Engineer: What are we looking at, and how does the starting design sit?

Analyst: The target is the acyl-coenzyme A thioesterase THEM4, and the binder is a minibinder of 87 residues. Everything here, shapes and outcomes alike, is a structure prediction model's opinion of the interface; nobody has measured it in a lab.

Target sequence: MTATLPWAGTEHHCFGCSPDNPSGLRLEFTDDGDTLSAEFELDHHYESYPGVVHGGILAVICDETMGNLIVLRLGVPALTTSMRTRYVGVVRVGQPYRCVARAVTGGELVRASAEILDAHGEIVGTATATYKPQRSAA

Starting binder sequence: SPRQEALARDLLGFVEALDPSLAPTARYRRAVARLVELAREVLRDPGVSEADLEAMMDIVAEAYFHPRITDPDASIAAAEAIRRKYN

In silico complex, binder last:
Amino acid sequence: MTATLPWAGTEHHCFGCSPDNPSGLRLEFTDDGDTLSAEFELDHHYESYPGVVHGGILAVICDETMGNLIVLRLGVPALTTSMRTRYVGVVRVGQPYRCVARAVTGGELVRASAEILDAHGEIVGTATATYKPQRSAA
Amino acid sequence: SPRQEALARDLLGFVEALDPSLAPTARYRRAVARLVELAREVLRDPGVSEADLEAMMDIVAEAYFHPRITDPDASIAAAEAIRRKYN
């Protein structure tokens, strides 16, 4: 099920998910009720070493998946306040992967996680992060 | 300190919000439940340090969110080491 974000149809240029950013990843998300996921397969434009996707791009994918899950659940923007990534495998150019995010609300900040899975369902990377919902400026 | 109090509130909020029954196996379910118990025990001491609150949060979150790559026995041992520093 493709998730529809609150800003769908408005002009924005998010590097991770905007369909209107020609330099971006144009991620699309699936909401299964408990998690949000994005499937991706990246070409050489996103590599670090030849054939290896840059870890910074993977961090964007994790951040976008976790952040958009929180926005979908809370109905307000949420700013990343911290993120830690771990790369336990190599993500390769031209291969399919899936990022899956979960979140737990508690206290003033929301904690979330993401796992990057290869085509066999094995974890190749993880992220843990905190987000601050932007409920009111007052 | 206000920062220590905020960290304690965040740890309590997190352990009260997670659901140990969602762990993928009985072993991980027991481990998460034990970690929640240890976190609550640490939170009973008003003198718990900011560093130990942060460490406890990291231990519980890693075990809860990433059970497939987390050794639950190591997580419990680390949390018990923190717990032993306090009454």

Analyst: The binder is helical, and it lies across neighboring strands of the target and the loops beside them. From helix 1, the binder's F14 rests against the target's V104 and R111. Helix 3 supplies most of the rest: M57 lies on R111, D58 and E62 form salt bridges with R84 and R86, Y64 covers V104, and F65 reaches V104, R111, A112 and S113. In the loop that follows, H66 hydrogen-bonds to E115 and T128, while R68 pairs with E122, hydrogen-bonds to the backbone of G121 and touches I123. So the target offers many arginines with greasy patches between them.

Engineer: Start with the binder's helix 3. What does F to I at position 65 do?

Analyst: Predicted binding is greatly reduced, so the starting design remains the current lead. F65 spreads over V104, R111, A112 and S113 of the target. With I65 the model no longer commits to a binding pose, so there are no new contacts to trust. Isoleucine is greasy too, so the likely loss is the flat aromatic ring.

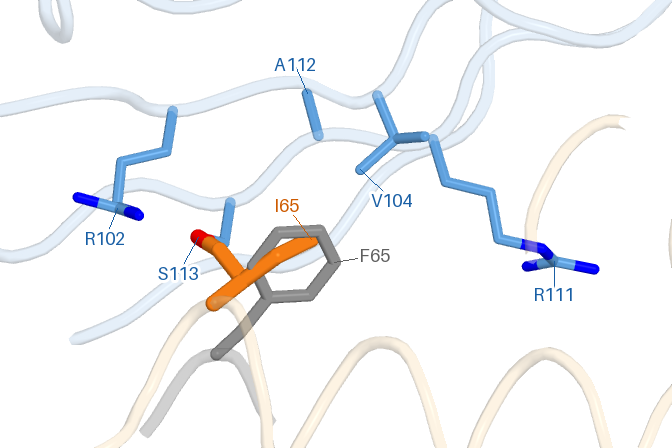
Close-up of the edit F to I at position 65, with the old side chain in gray, the new one in orange and the target's R102, V104, R111, A112 and S113 in blue. The close-ups each come from a single predicted structure, whose polar contacts are dashed; some don't hold up in repeat predictions, and the text doesn't count them.

Engineer: Three residues earlier on the same helix, how about E to Q at position 62?

Analyst: This mutant comes out with reduced predicted binding, and E62 stays. In the current lead, E62 makes a salt bridge with the target's R86. Q62 is similar in size but carries no charge, so it can't form that bridge, which probably accounts for the drop. The pose is too uncertain to say what Q62 touches instead.

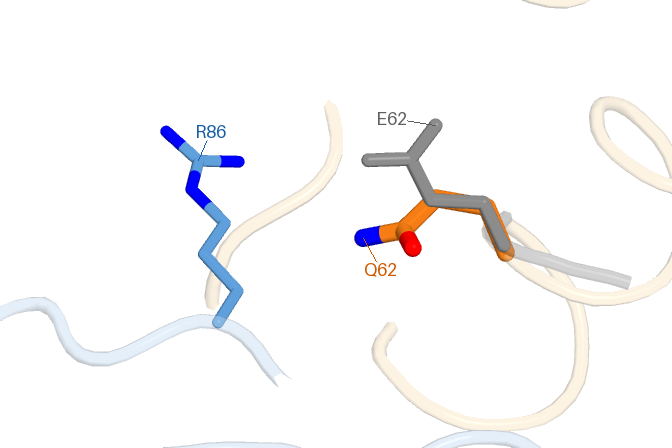
Close-up of the edit E to Q at position 62, with the target's R86.

Engineer: Back to position 65, this time F to V?

Analyst: Again there is a large fall in predicted binding, and the edit is dropped. The ring that covers V104, R111, A112 and S113 gives way to a small branched side chain, and the model loses confidence in the pose. V65 probably can't fill the space the phenylalanine occupies.

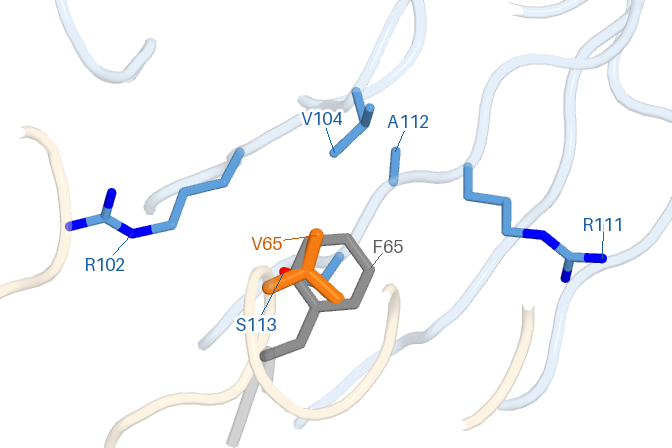
Close-up of the edit F to V at position 65, with the target's R102, V104, R111, A112 and S113.

Engineer: Position 57 is also on helix 3. What if M becomes A there?

Analyst: Predicted binding is greatly improved, and this mutant becomes the current lead. M57 lies against the target's R111, whereas A57 only grazes it. The gain shows up on helix 1, where the binder's D10 now forms a salt bridge with R111 and hydrogen-bonds to the backbone of E108 and L109. A plausible reading is that the smaller side chain leaves room for D10 to meet the arginine, trading a greasy contact for a charged one.

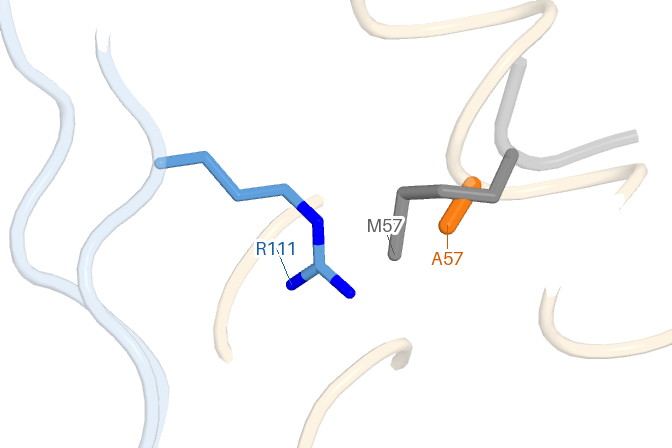
Close-up of the edit M to A at position 57, with the target's R111.

Engineer: With A57 in place, what happens with E to P at position 62?

Analyst: Predicted binding is reduced by a wide margin, so E62 stays. In the current lead, E62 has a salt bridge with R84 rather than R86, along with a hydrogen bond to T128. Proline can offer neither, and it tends to disrupt a helix, so both the contacts and the fold around them may suffer. No dependable pose comes back for the mutant.

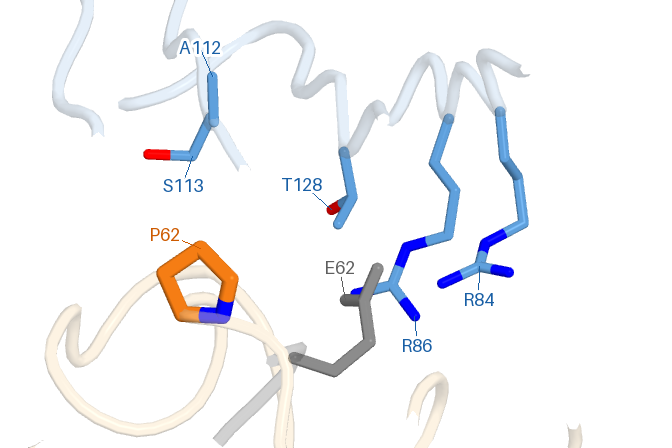
Close-up of the edit E to P at position 62, laid onto the earlier design's pose, with the target's R84, R86, A112, S113 and T128.

Engineer: And F to K at position 65?

Analyst: That also leaves predicted binding far weaker, and the edit is not kept. F65 still covers V104, R111, A112 and S113 in the current lead. K65 is long enough to reach but brings a positive charge to a patch that already holds the target's R111, a likely reason for the loss. Here too, the model settles on no clear pose.

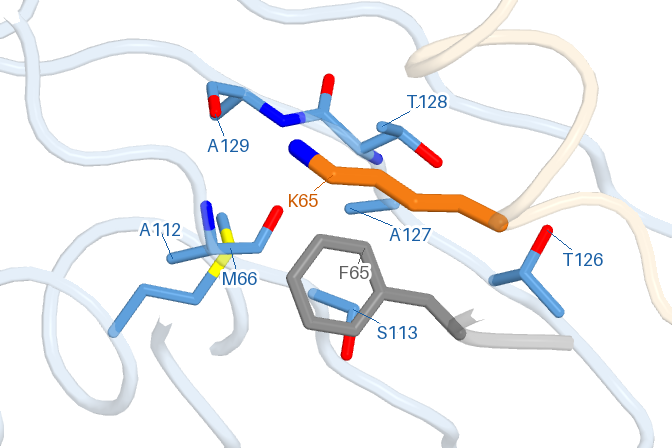
Close-up of the edit F to K at position 65, laid onto the earlier design's pose, with the target's M66, A112, S113, T126, A127, T128 and A129.

Engineer: Position 57 now holds alanine. What does A to L do there?

Analyst: Predicted binding is greatly reduced, and A57 stays. L57 gains a fuller contact with the target's R111, yet D10 loses its hydrogen bond to the backbone of L109. As with the methionine, a bulky side chain here seems to come at the expense of D10, whose contacts appear to be worth more.

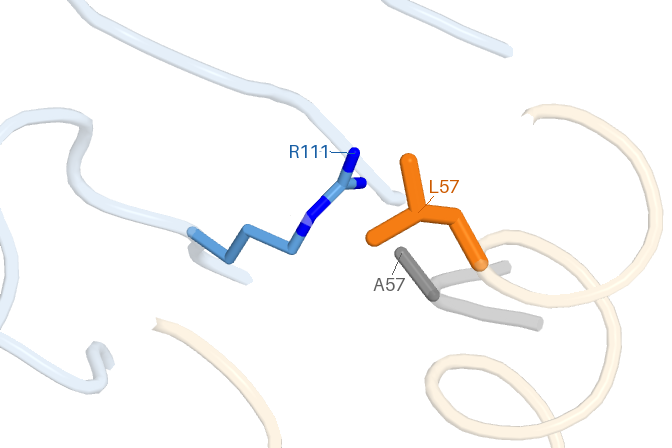
Close-up of the edit A to L at position 57, with the target's R111.

Engineer: Next, the loop after helix 3. How does H to Y at position 66 fare?

Analyst: Badly: predicted binding is greatly reduced, and the current lead keeps its histidine. H66 is one of the busiest residues on the binder, with hydrogen bonds to E115, to T128 and to the backbone of A127, and contact with T126 as well. Tyrosine is aromatic and polar, but it is larger, and its polar group sits elsewhere on the ring, so it probably can't replace that set of bonds. Its own contacts can't be read with any confidence.

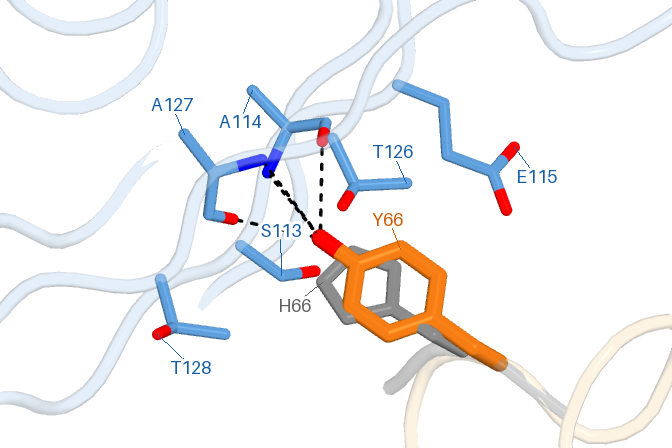
Close-up of the edit H to Y at position 66, with the target's S113, A114, E115, T126, A127 and T128.

Engineer: Let's move to helix 1. What about A to F at position 6?

Analyst: Predicted binding is improved, and this mutant takes over as the current lead. A6 has no lasting contact with the target. F6 reaches the loop and lies against E108 and L109, next to where D10 already binds. The likely benefit is new greasy surface buried against L109.

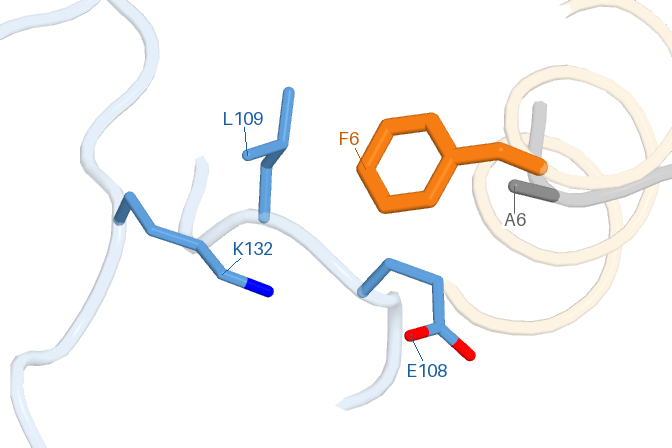
Close-up of the edit A to F at position 6, with the target's E108, L109 and K132.

Engineer: Would a polar side chain serve there? Try F to N at position 6.

Analyst: Predicted binding is greatly reduced, so F6 stays. N6 makes no lasting contact with the target, and the neighbors loosen too: R9 and D10 both stop resting against E108. Asparagine is small and polar, which probably leaves L109 without a greasy partner.

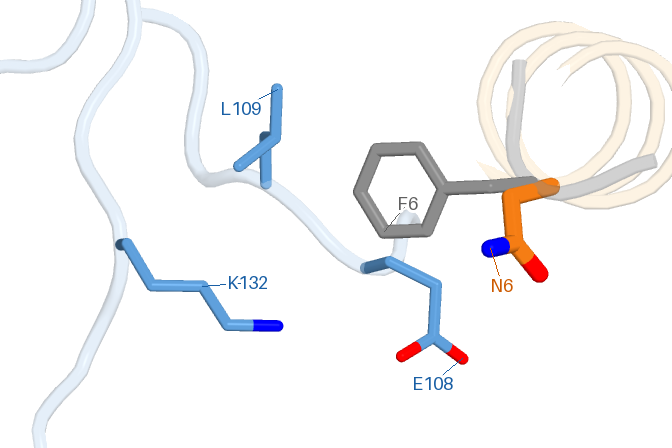
Close-up of the edit F to N at position 6, with the target's E108, L109 and K132.

Engineer: And F to R at position 6, which is long and positively charged?

Analyst: Predicted binding is reduced, though not as sharply as with asparagine. R6 just brushes E108 and no longer covers L109. Its charge is opposite to that of E108, but that doesn't seem to make up for the lost greasy contact. The edit is not carried forward.

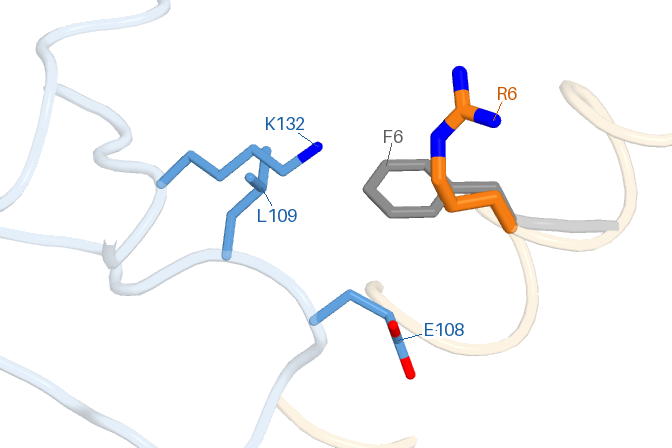
Close-up of the edit F to R at position 6, with the target's E108, L109 and K132.

Engineer: Near the very start of the chain, what about P to R at position 2?

Analyst: Predicted binding is essentially unchanged, and the current lead keeps P2. Neither side chain has a steady contact with the target, so there is little for the edit to alter.

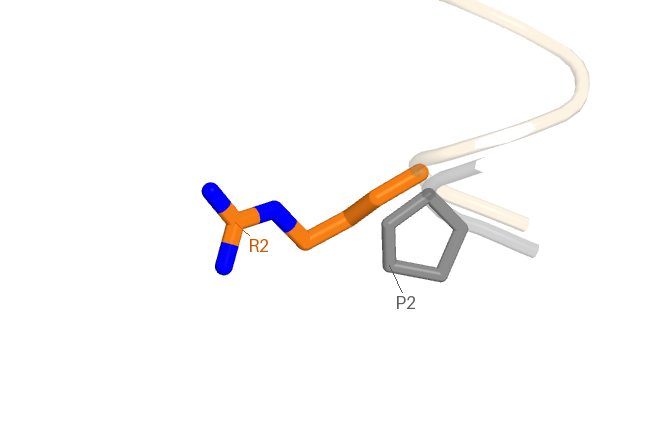
Close-up of the edit P to R at position 2, with no target residue close enough to be drawn.

Engineer: On helix 3 again, how about A to L at position 61?

Analyst: This one brings a large reduction in predicted binding, and A61 stays. A61 lies lightly against R111 and T128, and L61 presses on both. Meanwhile F65 shifts toward A103 and lets go of R111, and H66 loses its hydrogen bond to T128. The added bulk probably crowds a tight spot and displaces better contacts.

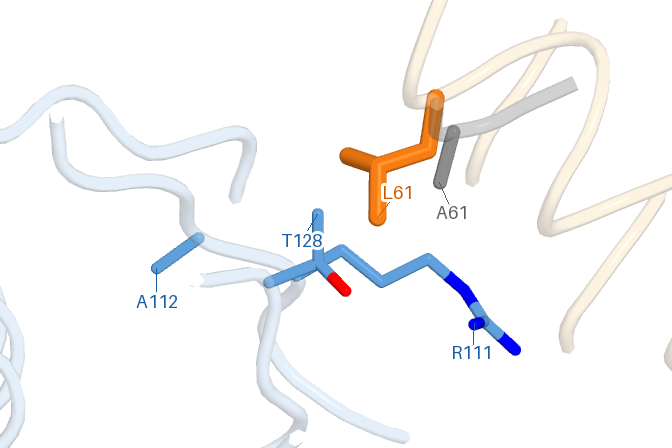
Close-up of the edit A to L at position 61, with the target's R111, A112 and T128.

Engineer: D to S at position 45, in a loop?

Analyst: No real change in predicted binding, so the current lead stands. The position has no steady contact with the target before or after, and losing a negative charge there appears not to matter.

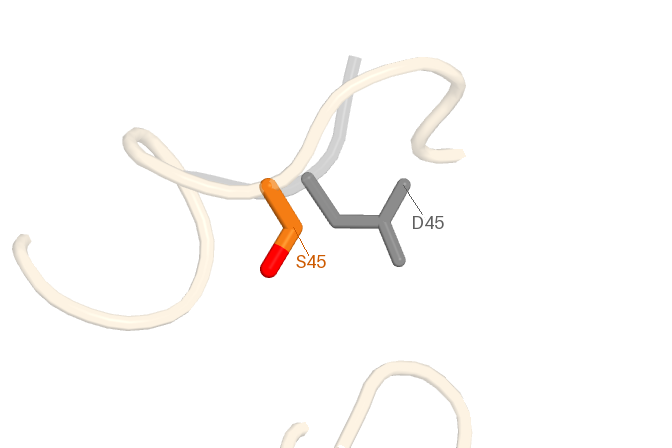
Close-up of the edit D to S at position 45, with no target residue close enough to be drawn.

Engineer: Now the loop after helix 3, with I to V at position 69?

Analyst: Predicted binding is improved, and the mutant becomes the current lead. I69 touches the target's T126, while V69 touches I123 instead. Valine is slightly smaller and just as greasy, so a greasy partner may suit it better than a threonine. The change in contacts is small, and it doesn't fully explain the gain.

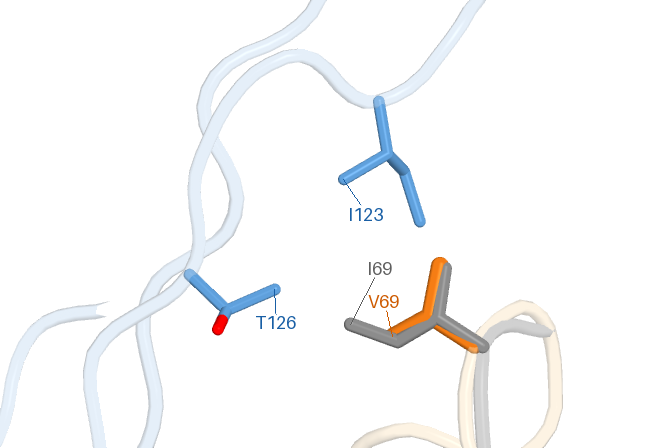
Close-up of the edit I to V at position 69, with the target's I123 and T126.

Engineer: Back on helix 1, what does F to V do at position 14?

Analyst: Predicted binding is greatly reduced, and F14 stays. The phenylalanine covers both V104 and R111, but V14 keeps only R111, and D10 loses its contact with L109. Salt bridges do appear, from D58 to R111 and from E62 to R86, yet they don't rescue the mutant. The smaller side chain probably leaves V104 poorly covered.

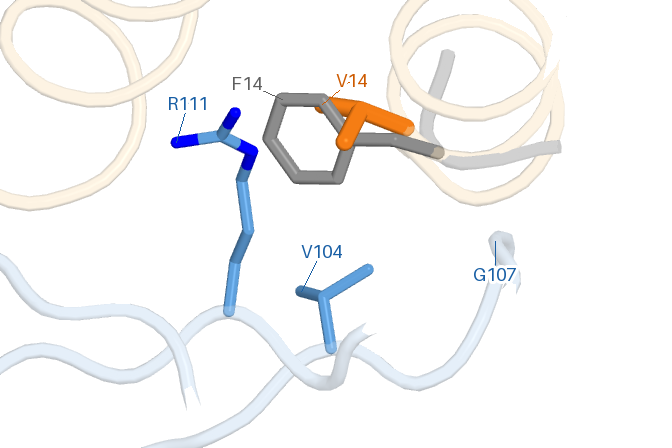
Close-up of the edit F to V at position 14, with the target's V104, G107 and R111.

Engineer: One more at position 6: F to E?

Analyst: Predicted binding is reduced, and the current lead is kept. E6 has only a faint contact with E108 and none with L109. Like the other polar side chains tried here, it lacks the greasy surface that F6 provides.

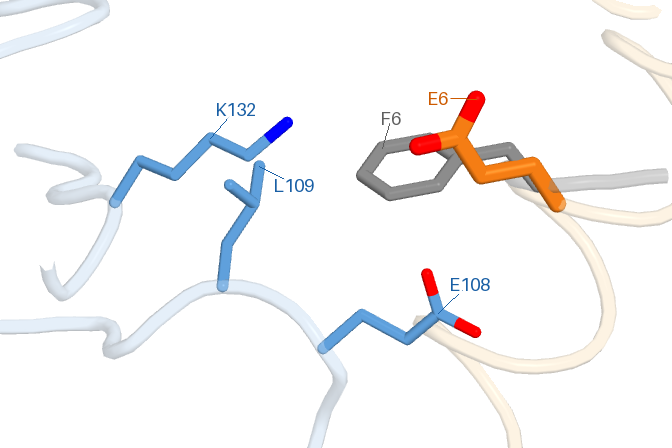
Close-up of the edit F to E at position 6, with the target's E108, L109 and K132.

Engineer: So which design is best overall?

Analyst: The mutant with F6, A57 and V69, whose predicted binding is far better than the starting design's.

Final binder sequence: SPRQEFLARDLLGFVEALDPSLAPTARYRRAVARLVELAREVLRDPGVSEADLEAMADIVAEAYFHPRVTDPDASIAAAEAIRRKYN

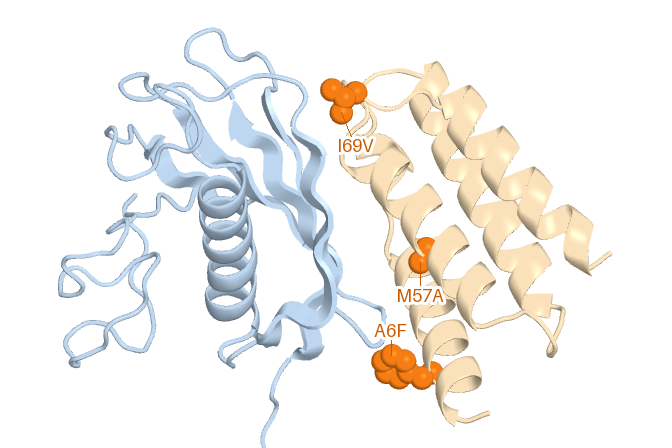
The whole final complex, with the target in pale blue, the binder in pale orange and the side chains that differ from the start as orange spheres.

Engineer: What does this target want from a binder?

Analyst: The predictions favor aromatic side chains over its greasy patches. F65 and F14 both cover V104 and R111, and no replacement tried at either position holds up. F6 does a similar job at E108 and L109, where alanine, asparagine, arginine and glutamate all score lower.

Negative charge suits the arginines. E62 looks important, since both the neutral glutamine and proline weaken the prediction. D10 and D58 pair with R111 and R84, though neither was itself edited. H66 appears to earn its place through its hydrogen bonds, at least compared with tyrosine.

Engineer: And what should a designer avoid?

Analyst: Bulk at positions 57 and 61. Leucine gains contact at both, yet predicted binding falls, apparently because better contacts nearby are disturbed. Position 69 favors valine over isoleucine, for reasons that remain unclear. Positions 2 and 45 sit away from the target, and the one edit tried at each makes no difference. The broader lesson is to judge an edit by what it does to its neighbors as well as by what it touches itself.